# Tuning an antibody against a Kribbella cupin protein

The target was a cupin domain-containing protein from Kribbella. Its binding site spanned strands and loops, combining an aromatic patch with a run of charged residues and exposed backbone.

Target sequence: MTNEPIDLRAVLATFDDLWNPRIAARINDYDIRVTHVKGSYIWHVHDSTDELFLTLDGDFNIAVRDPDERVISLPAGSLFVVPKGIYHRPFSDGGAQILVMDPANTPTTGDTHDPLPDHIQTHTGIEL

Starting antibody Fv: VH: QVQLLQSGAELVRPGASVTLSCKASGYDFPVFWMHWVKQTPVRGLDWIGAFSAYNDKTASNQKVKGRAILTADKSSSTAYMELRSLTSEDSAVYYCTRLSIFENENVWGTGTTVTVSS VL: DVLMTQTPLSLPVSLGGQASISCRSSQSLVDSNGNTYLEWYLQKPGQSPKLLIYKVSNRDSGVPDRFSGSGSGTDFTLKISRVETEDLGVYYCFQRSGGVRTFGGGTKLEIK

Predicted structure:
Amino acid sequence: MTNEPIDLRAVLATFDDLWNPRIAARINDYDIRVTHVKGSYIWHVHDSTDELFLTLDGDFNIAVRDPDERVISLPAGSLFVVPKGIYHRPFSDGGAQILVMDPANTPTTGDTHDPLPDHIQTHTGIEL
Amino acid sequence: QVQLLQSGAELVRPGASVTLSCKASGYDFPVFWMHWVKQTPVRGLDWIGAFSAYNDKTASNQKVKGRAILTADKSSSTAYMELRSLTSEDSAVYYCTRLSIFENENVWGTGTTVTVSS
Amino acid sequence: DVLMTQTPLSLPVSLGGQASISCRSSQSLVDSNGNTYLEWYLQKPGQSPKLLIYKVSNRDSGVPDRFSGSGSGTDFTLKISRVETEDLGVYYCFQRSGGVRTFGGGTKLEIK
Repeated sequence: MTNEPIDLRAVLATFDDLWNPRIAARINDYDIRVTHVKGSYIWHVHDSTDELFLTLDGDFNIAVRDPDERVISLPAGSLFVVPKGIYHRPFSDGGAQILVMDPANTPTTGDTHDPLPDHIQTHTGIEL
Repeated sequence: QVQLLQSGAELVRPGASVTLSCKASGYDFPVFWMHWVKQTPVRGLDWIGAFSAYNDKTASNQKVKGRAILTADKSSSTAYMELRSLTSEDSAVYYCTRLSIFENENVWGTGTTVTVSS
Repeated sequence: DVLMTQTPLSLPVSLGGQASISCRSSQSLVDSNGNTYLEWYLQKPGQSPKLLIYKVSNRDSGVPDRFSGSGSGTDFTLKISRVETEDLGVYYCFQRSGGVRTFGGGTKLEIK
């Protein structure tokens, strides 16, 4: 057996850019991704896949719209699964570290989204 | 830059219908619900309803149920509101608006004046 | 429906003076996550409404710091220090509690 425990804090210490998740592990056909976040992401939706968010550190929030807009607060140790077809926008005013679980090759910006600001790029997670 | 351009002024007779349009640019149109707001000198601003071009769902004020029909065309990024069975109380300025809970993301259309003249 | 009662209806003020506008809701505007979606809009003559304040007290981009929002639950206030001619118009409070969206009746700010 070649697997070792993964220290997510150690992974997160290897980079400091925002909204650019690294693939820390895979389980079946899912990526376990970790990233630093601060400020607001973009409104986006995944038509056919749920998306799991877990807060590792800091205060993290997800705005959702269906049909009413509301904010889901995710303090450290909390997780939330955004159902497929629900527009959502992650954000953290003070900054946070989060884990995101998606099927492999899921685009970070979803299937439909606002035009991308300069600091946000579409990708499917960054290999370590 | 996000812009909402509304159709021109309408002069209509009581009992008729009118369709107002709101052309959106500068964002991916289905991402936000399009809201409609009525303005009169007496009552000020009244929310009418909203429509999602993503899933074709409508939310509306019960006071206008059945008289205000909200639709959209994704290919032209245009929202529509049809007002039916008009009376003089429907004379107003009508706005389309994109509402957001985030800073610098609320956008209002240019407004369309509807005058119902007996 | 959530009723929004806004006072005063007309507010004359001297240039450089202070203005205070009250907005009361018929029920609490705090949602199940502890958020309050209370907004303030200004409509200048001949223009569309523009957002000033969101979530009770946060200024929108480009709004001068002489505008401040406060309040909780059912009682909310917009204060304007050092009123300028560009502040003239009608102010509306607005609430966005799920499924129901209502404006206050408006307050016309006028120079004495």

Antibody residues carry H: for the heavy chain or L: for the light chain, target residues have no prefix, and numbering is sequential along each chain. All structures and binding outcomes here were computed, not measured.

In the starting model, CDR-H1 and CDR-H2 lay against W43, R65 and Y87, while CDR-H3 reached E69 and R89. The light chain paired arginines with D68 and E69 and hydrogen-bonded to the backbone of V71. Each variant was built on, and compared with, the best design so far, called the current lead.

## 1. L:G99→S

L:G99→S left predicted affinity about the same. The CDR-L3 glycine had hydrogen-bonded to D68 through its backbone, whereas serine only grazed that residue, suggesting that the bond contributed little. The starting design remained the current lead.

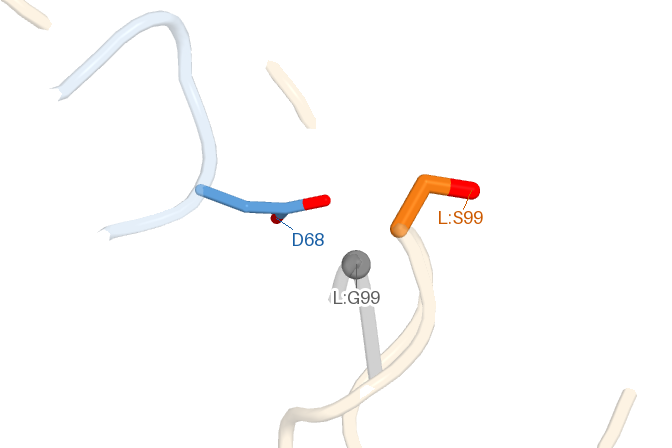
L:G99→S beside D68, with the old residue in gray, the new one in orange and the target in blue. These views use one predicted model apiece and draw its polar contacts as dashes; the text goes by what most predictions agree on, which may be fewer bonds.

## 2. L:S32→E

The L:S32→E variant ranked about level with the current lead. Serine at this CDR-L1 position had no lasting contact with the target. Glutamate formed a salt bridge with R70, and the backbone of H:P30 gained a hydrogen bond to Y87. Surface salt bridges often barely repay the cost of shedding water, which may have applied here. The substitution was dropped.

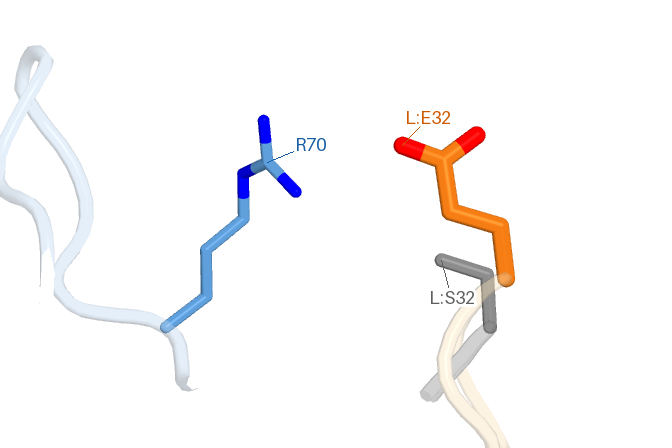
L:S32→E with the target's R70.

## 3. H:S52→I + H:Y54→H + L:N33→S

Predicted affinity rose with H:S52→I + H:Y54→H + L:N33→S, and this variant became the current lead. In CDR-H2, H:I52 rested against Y87, where serine had made no stable contact. H:H54 preserved the tyrosine's packing on V45 and Y87 and its hydrogen bond to D47. It gave up G85, but added a hydrogen bond to Y87 and packing against D47 and T112. In CDR-L1, L:S33 bonded to the backbone of S73, whereas asparagine had bonded to that of V71.

The antibody also shifted on the target. H:W33 picked up D66, H:H35 met P67 and H:N55 bonded to the G85 backbone, while contacts from H:V31 to H113, H:F32 to W43 and H:F102 to R89 disappeared. A closer fit around Y87 plausibly helped, but no single substitution could be credited.

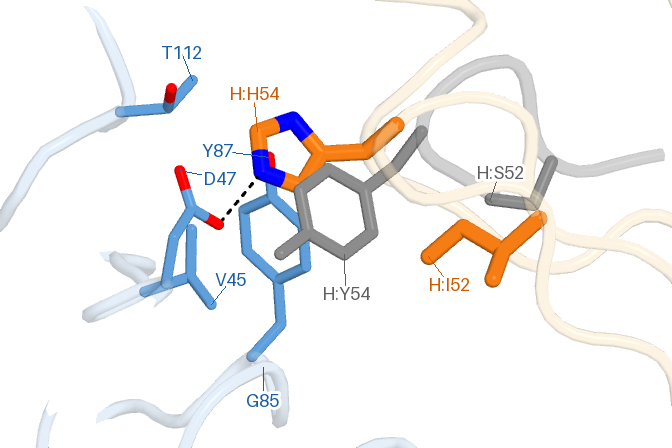
H:S52→I + H:Y54→H among V45, D47, G85, Y87 and T112.

## 4. L:R101→F

L:R101→F made no clear difference to predicted binding. The CDR-L3 arginine had lain against D68 and formed a salt bridge with it, while phenylalanine packed on P67 and D68. A salt bridge from L:R96 to D68 also went, as did the contact between H:H35 and P67. Aromatic rings sit well against proline, so the new packing may have offset the lost charge pairing. Arginine was retained.

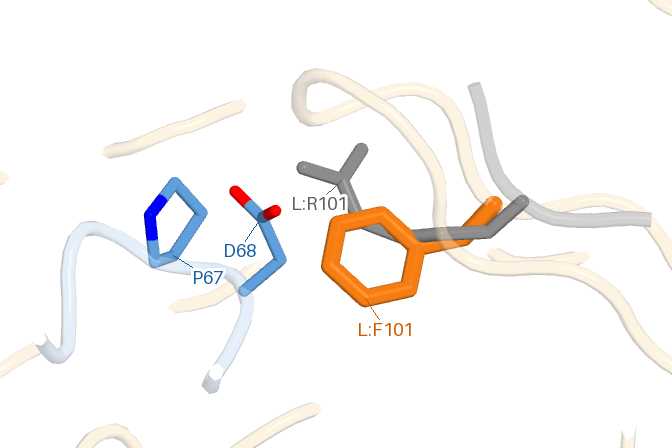
L:R101→F next to P67 and D68.

## 5. H:H54→E

With H:H54→E, predicted affinity fell sharply. Histidine had fitted among V45, D47, Y87 and T112, hydrogen-bonding to D47 and Y87. The variant could not be placed reliably on the target, so its contacts were unknown. Repulsion between glutamate and the acidic D47 was a likely cause, and histidine stayed.

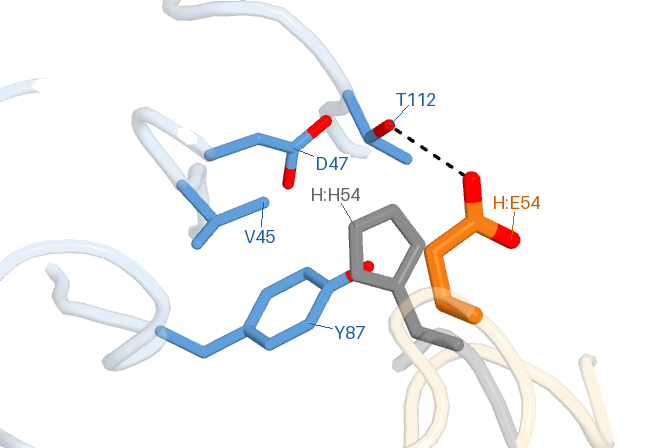
The site of H:H54→E, with V45, D47, Y87 and T112.

## 6. L:N35→S

By the model, L:N35→S made the antibody far less likely to bind, and it was discarded. This CDR-L1 asparagine had hydrogen-bonded to the backbone of V71. Serine may have been too short to reach the strand, although there was no dependable structure against which to check that idea.

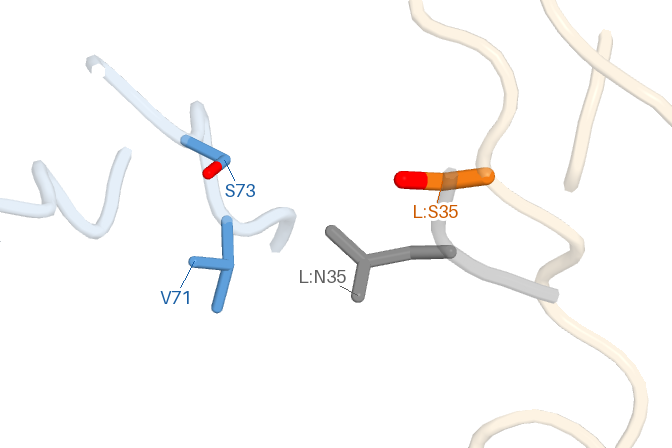
The site of L:N35→S, near V71 and S73.

## 7. L:S33→N

The reversion L:S33→N ranked far worse. Serine had nestled against S73 and bonded to its backbone, and with asparagine the binding arrangement became uncertain. Yet asparagine had been accommodated in the starting design. Perhaps the shifted pose of variant 3 left room only for the smaller side chain. The current lead kept serine.

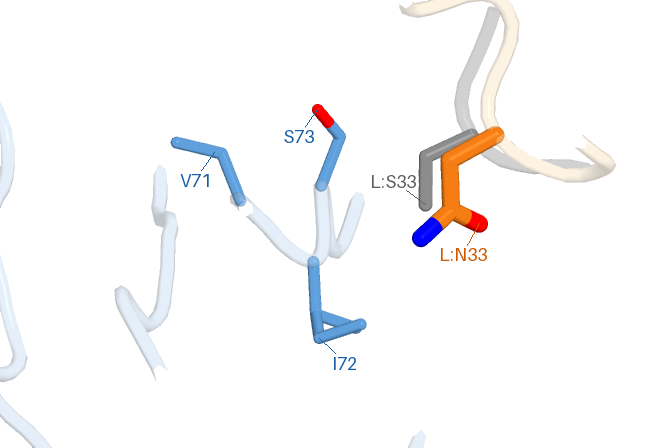
The site of L:S33→N, alongside V71, I72 and S73.

## 8. H:H54→Y + L:S33→N + L:R101→K

Predicted affinity decreased steeply with H:H54→Y + L:S33→N + L:R101→K, and none of these was carried forward. The replaced residues had supplied hydrogen bonds to D47, Y87 and the S73 backbone, plus a salt bridge to D68. No trustworthy pose emerged to show what survived. L:S33→N had been very damaging alone and could have accounted for the result, leaving the effects of tyrosine and lysine unresolved.

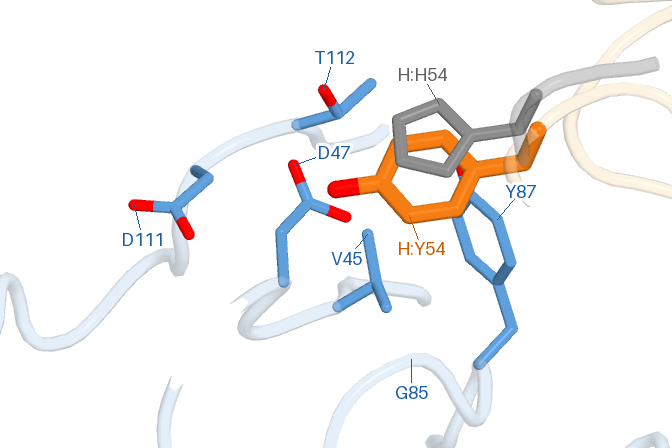
H:H54→Y near V45, D47, Y87 and T112, with the variant laid onto the earlier design's pose.

## 9. H:V31→A

The H:V31→A variant was predicted to bind far better and became the current lead. Like valine, alanine at this CDR-H1 position packed against Y87 and hydrogen-bonded to R65 through its backbone. Elsewhere, H:K57 lost its salt bridge to D66 and H:D28 came close to the similarly charged D114, neither an obvious benefit. The contacts did not explain the gain, though a smaller side chain may have eased crowding.

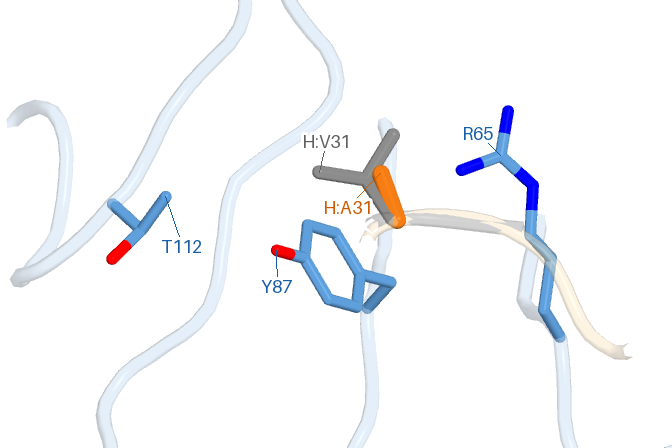
H:V31→A with R65, Y87 and T112.

## 10. H:A31→Y

Predicted affinity fell with H:A31→Y, so alanine remained. Tyrosine lay against Y87 and reached T112, but the backbone hydrogen bond to R65 was lost, and CDR-H3 contacts around E69 and R70 rearranged. The ring may have pushed the loop away from R65. Together with the valine result, this suggested a position best suited to a small residue.

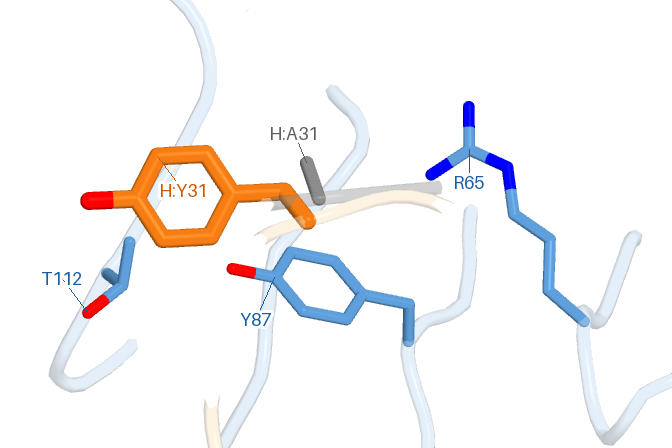
H:A31→Y beside R65, Y87 and T112.

## 11. H:F32→Y

H:F32→Y left the ranking essentially unchanged. The CDR-H1 ring still leaned on R65, and its new hydroxyl added a hydrogen bond to that residue. The bond may simply have replaced one to water, with packing doing most of the work. Phenylalanine was kept.

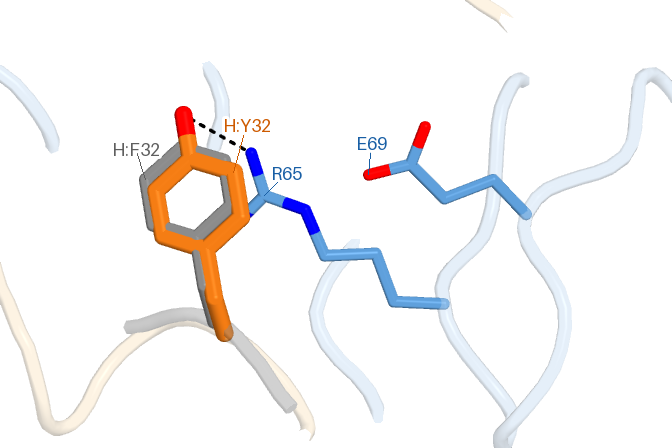
H:F32→Y near R65 and E69.

## 12. H:H54→N

The H:H54→N variant was predicted to bind about as well as the current lead, and was not adopted. Asparagine maintained the hydrogen bonds to D47 and Y87 and the packing on Y87, but lost touch with V45 and T112. Meanwhile, H:K57 met G85, and H:F102 replaced H:I101 against R70. Set beside the glutamate result, this suggested that hydrogen bonding without a negative charge mattered more here than having a ring.

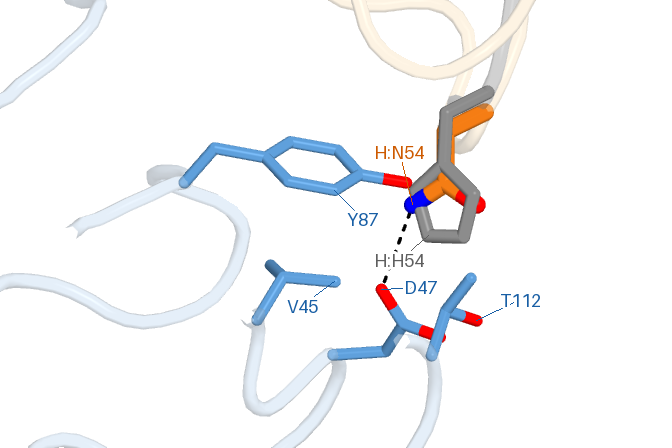
H:H54→N among V45, D47, Y87 and T112.

## 13. L:N35→D

Predicted affinity held steady with L:N35→D. Aspartate lacks asparagine's side-chain hydrogen-bond donor, and it only brushed V71. Elsewhere, H:F102 gained contacts with V71 and E69 and H:K57 regained its salt bridge to D66, although some packing on R70 and I72 was lost. Those gains may have compensated. The bond to V71 thus seemed dispensable in this background, so its loss might not fully explain the earlier serine result. Asparagine stayed.

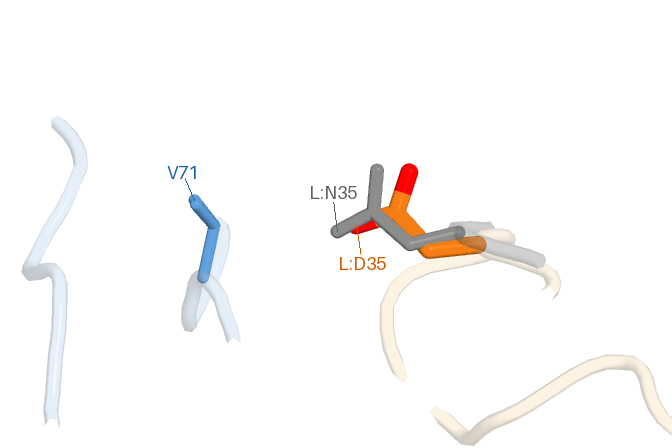
L:N35→D next to V71.

## 14. H:I101→V

Predicted affinity increased with H:I101→V, making this variant the current lead. The CDR-H3 isoleucine had packed on E69 and R70 and bonded to E69 through its backbone. Valine, one carbon smaller, kept only the packing on E69.

Around it, H:S100 traded a hydrogen bond to E69 for bonding and packing with D68, H:A50 met P67, and H:F102 left W43. H:E105 also no longer sat close to the like-charged E69. The benefit may therefore have come from the loop settling differently, with less repulsion.

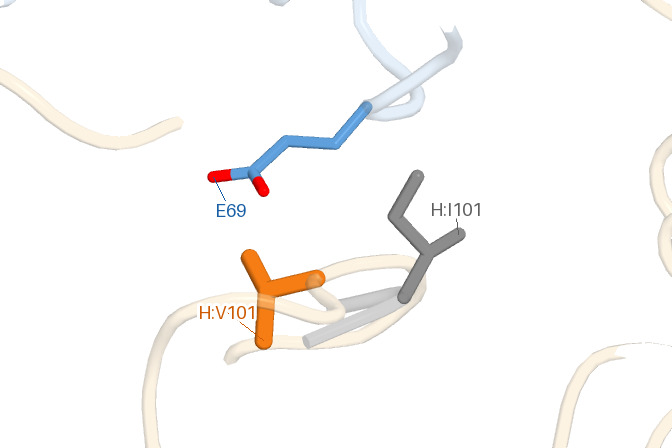
H:I101→V beside E69, with the old binder laid onto the new pose.

## What this target wants from a binder

Variant 14 was the best design overall. It carried H:V31→A + H:S52→I + H:Y54→H + H:I101→V + L:N33→S, had a confidently modelled interface, and was predicted to bind far better than the start.

Final sequence: VH: QVQLLQSGAELVRPGASVTLSCKASGYDFPAFWMHWVKQTPVRGLDWIGAFIAHNDKTASNQKVKGRAILTADKSSSTAYMELRSLTSEDSAVYYCTRLSVFENENVWGTGTTVTVSS VL: DVLMTQTPLSLPVSLGGQASISCRSSQSLVDSSGNTYLEWYLQKPGQSPKLLIYKVSNRDSGVPDRFSGSGSGTDFTLKISRVETEDLGVYYCFQRSGGVRTFGGGTKLEIK

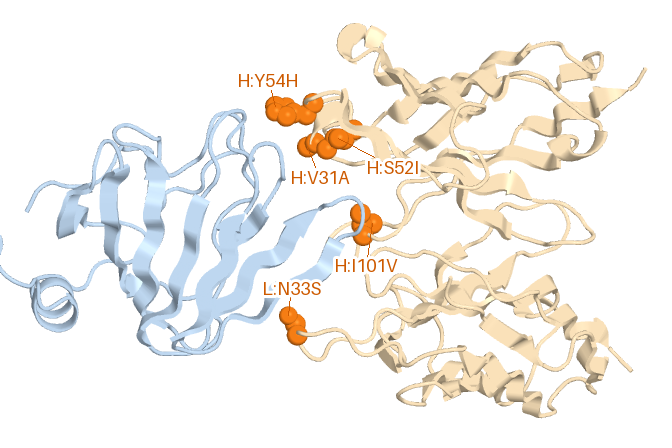
The final complex, with the target in pale blue, the antibody in pale orange and side chains that differ from the start as orange spheres.

Around Y87, the predictions favored a small residue at H:31 and a hydrogen-bond donor at H:54, either histidine or asparagine, able to reach D47 as well. Hydrophobic H:I52 joined this patch, though it was never tested alone.

Along the stretch from R65 to V71, the best model relied on aromatic packing from H:F32, H:W33 and H:F102, with valine preferred over isoleucine at H:101. L:R101 paired with D68, although phenylalanine served about equally, and H:E103 paired with R89. CDR-L1 engaged the backbone of V71 and S73 through polar L:N35, L:Y37 and the small L:S33.

The predictions disfavored glutamate facing D47, a bulky ring at H:31, serine at L:35 and, once the pose had shifted, asparagine at L:33. An added salt bridge to R70 or hydrogen bond to R65 brought no clear benefit. The single substitutions that raised predicted affinity each trimmed a hydrophobic side chain already at the interface.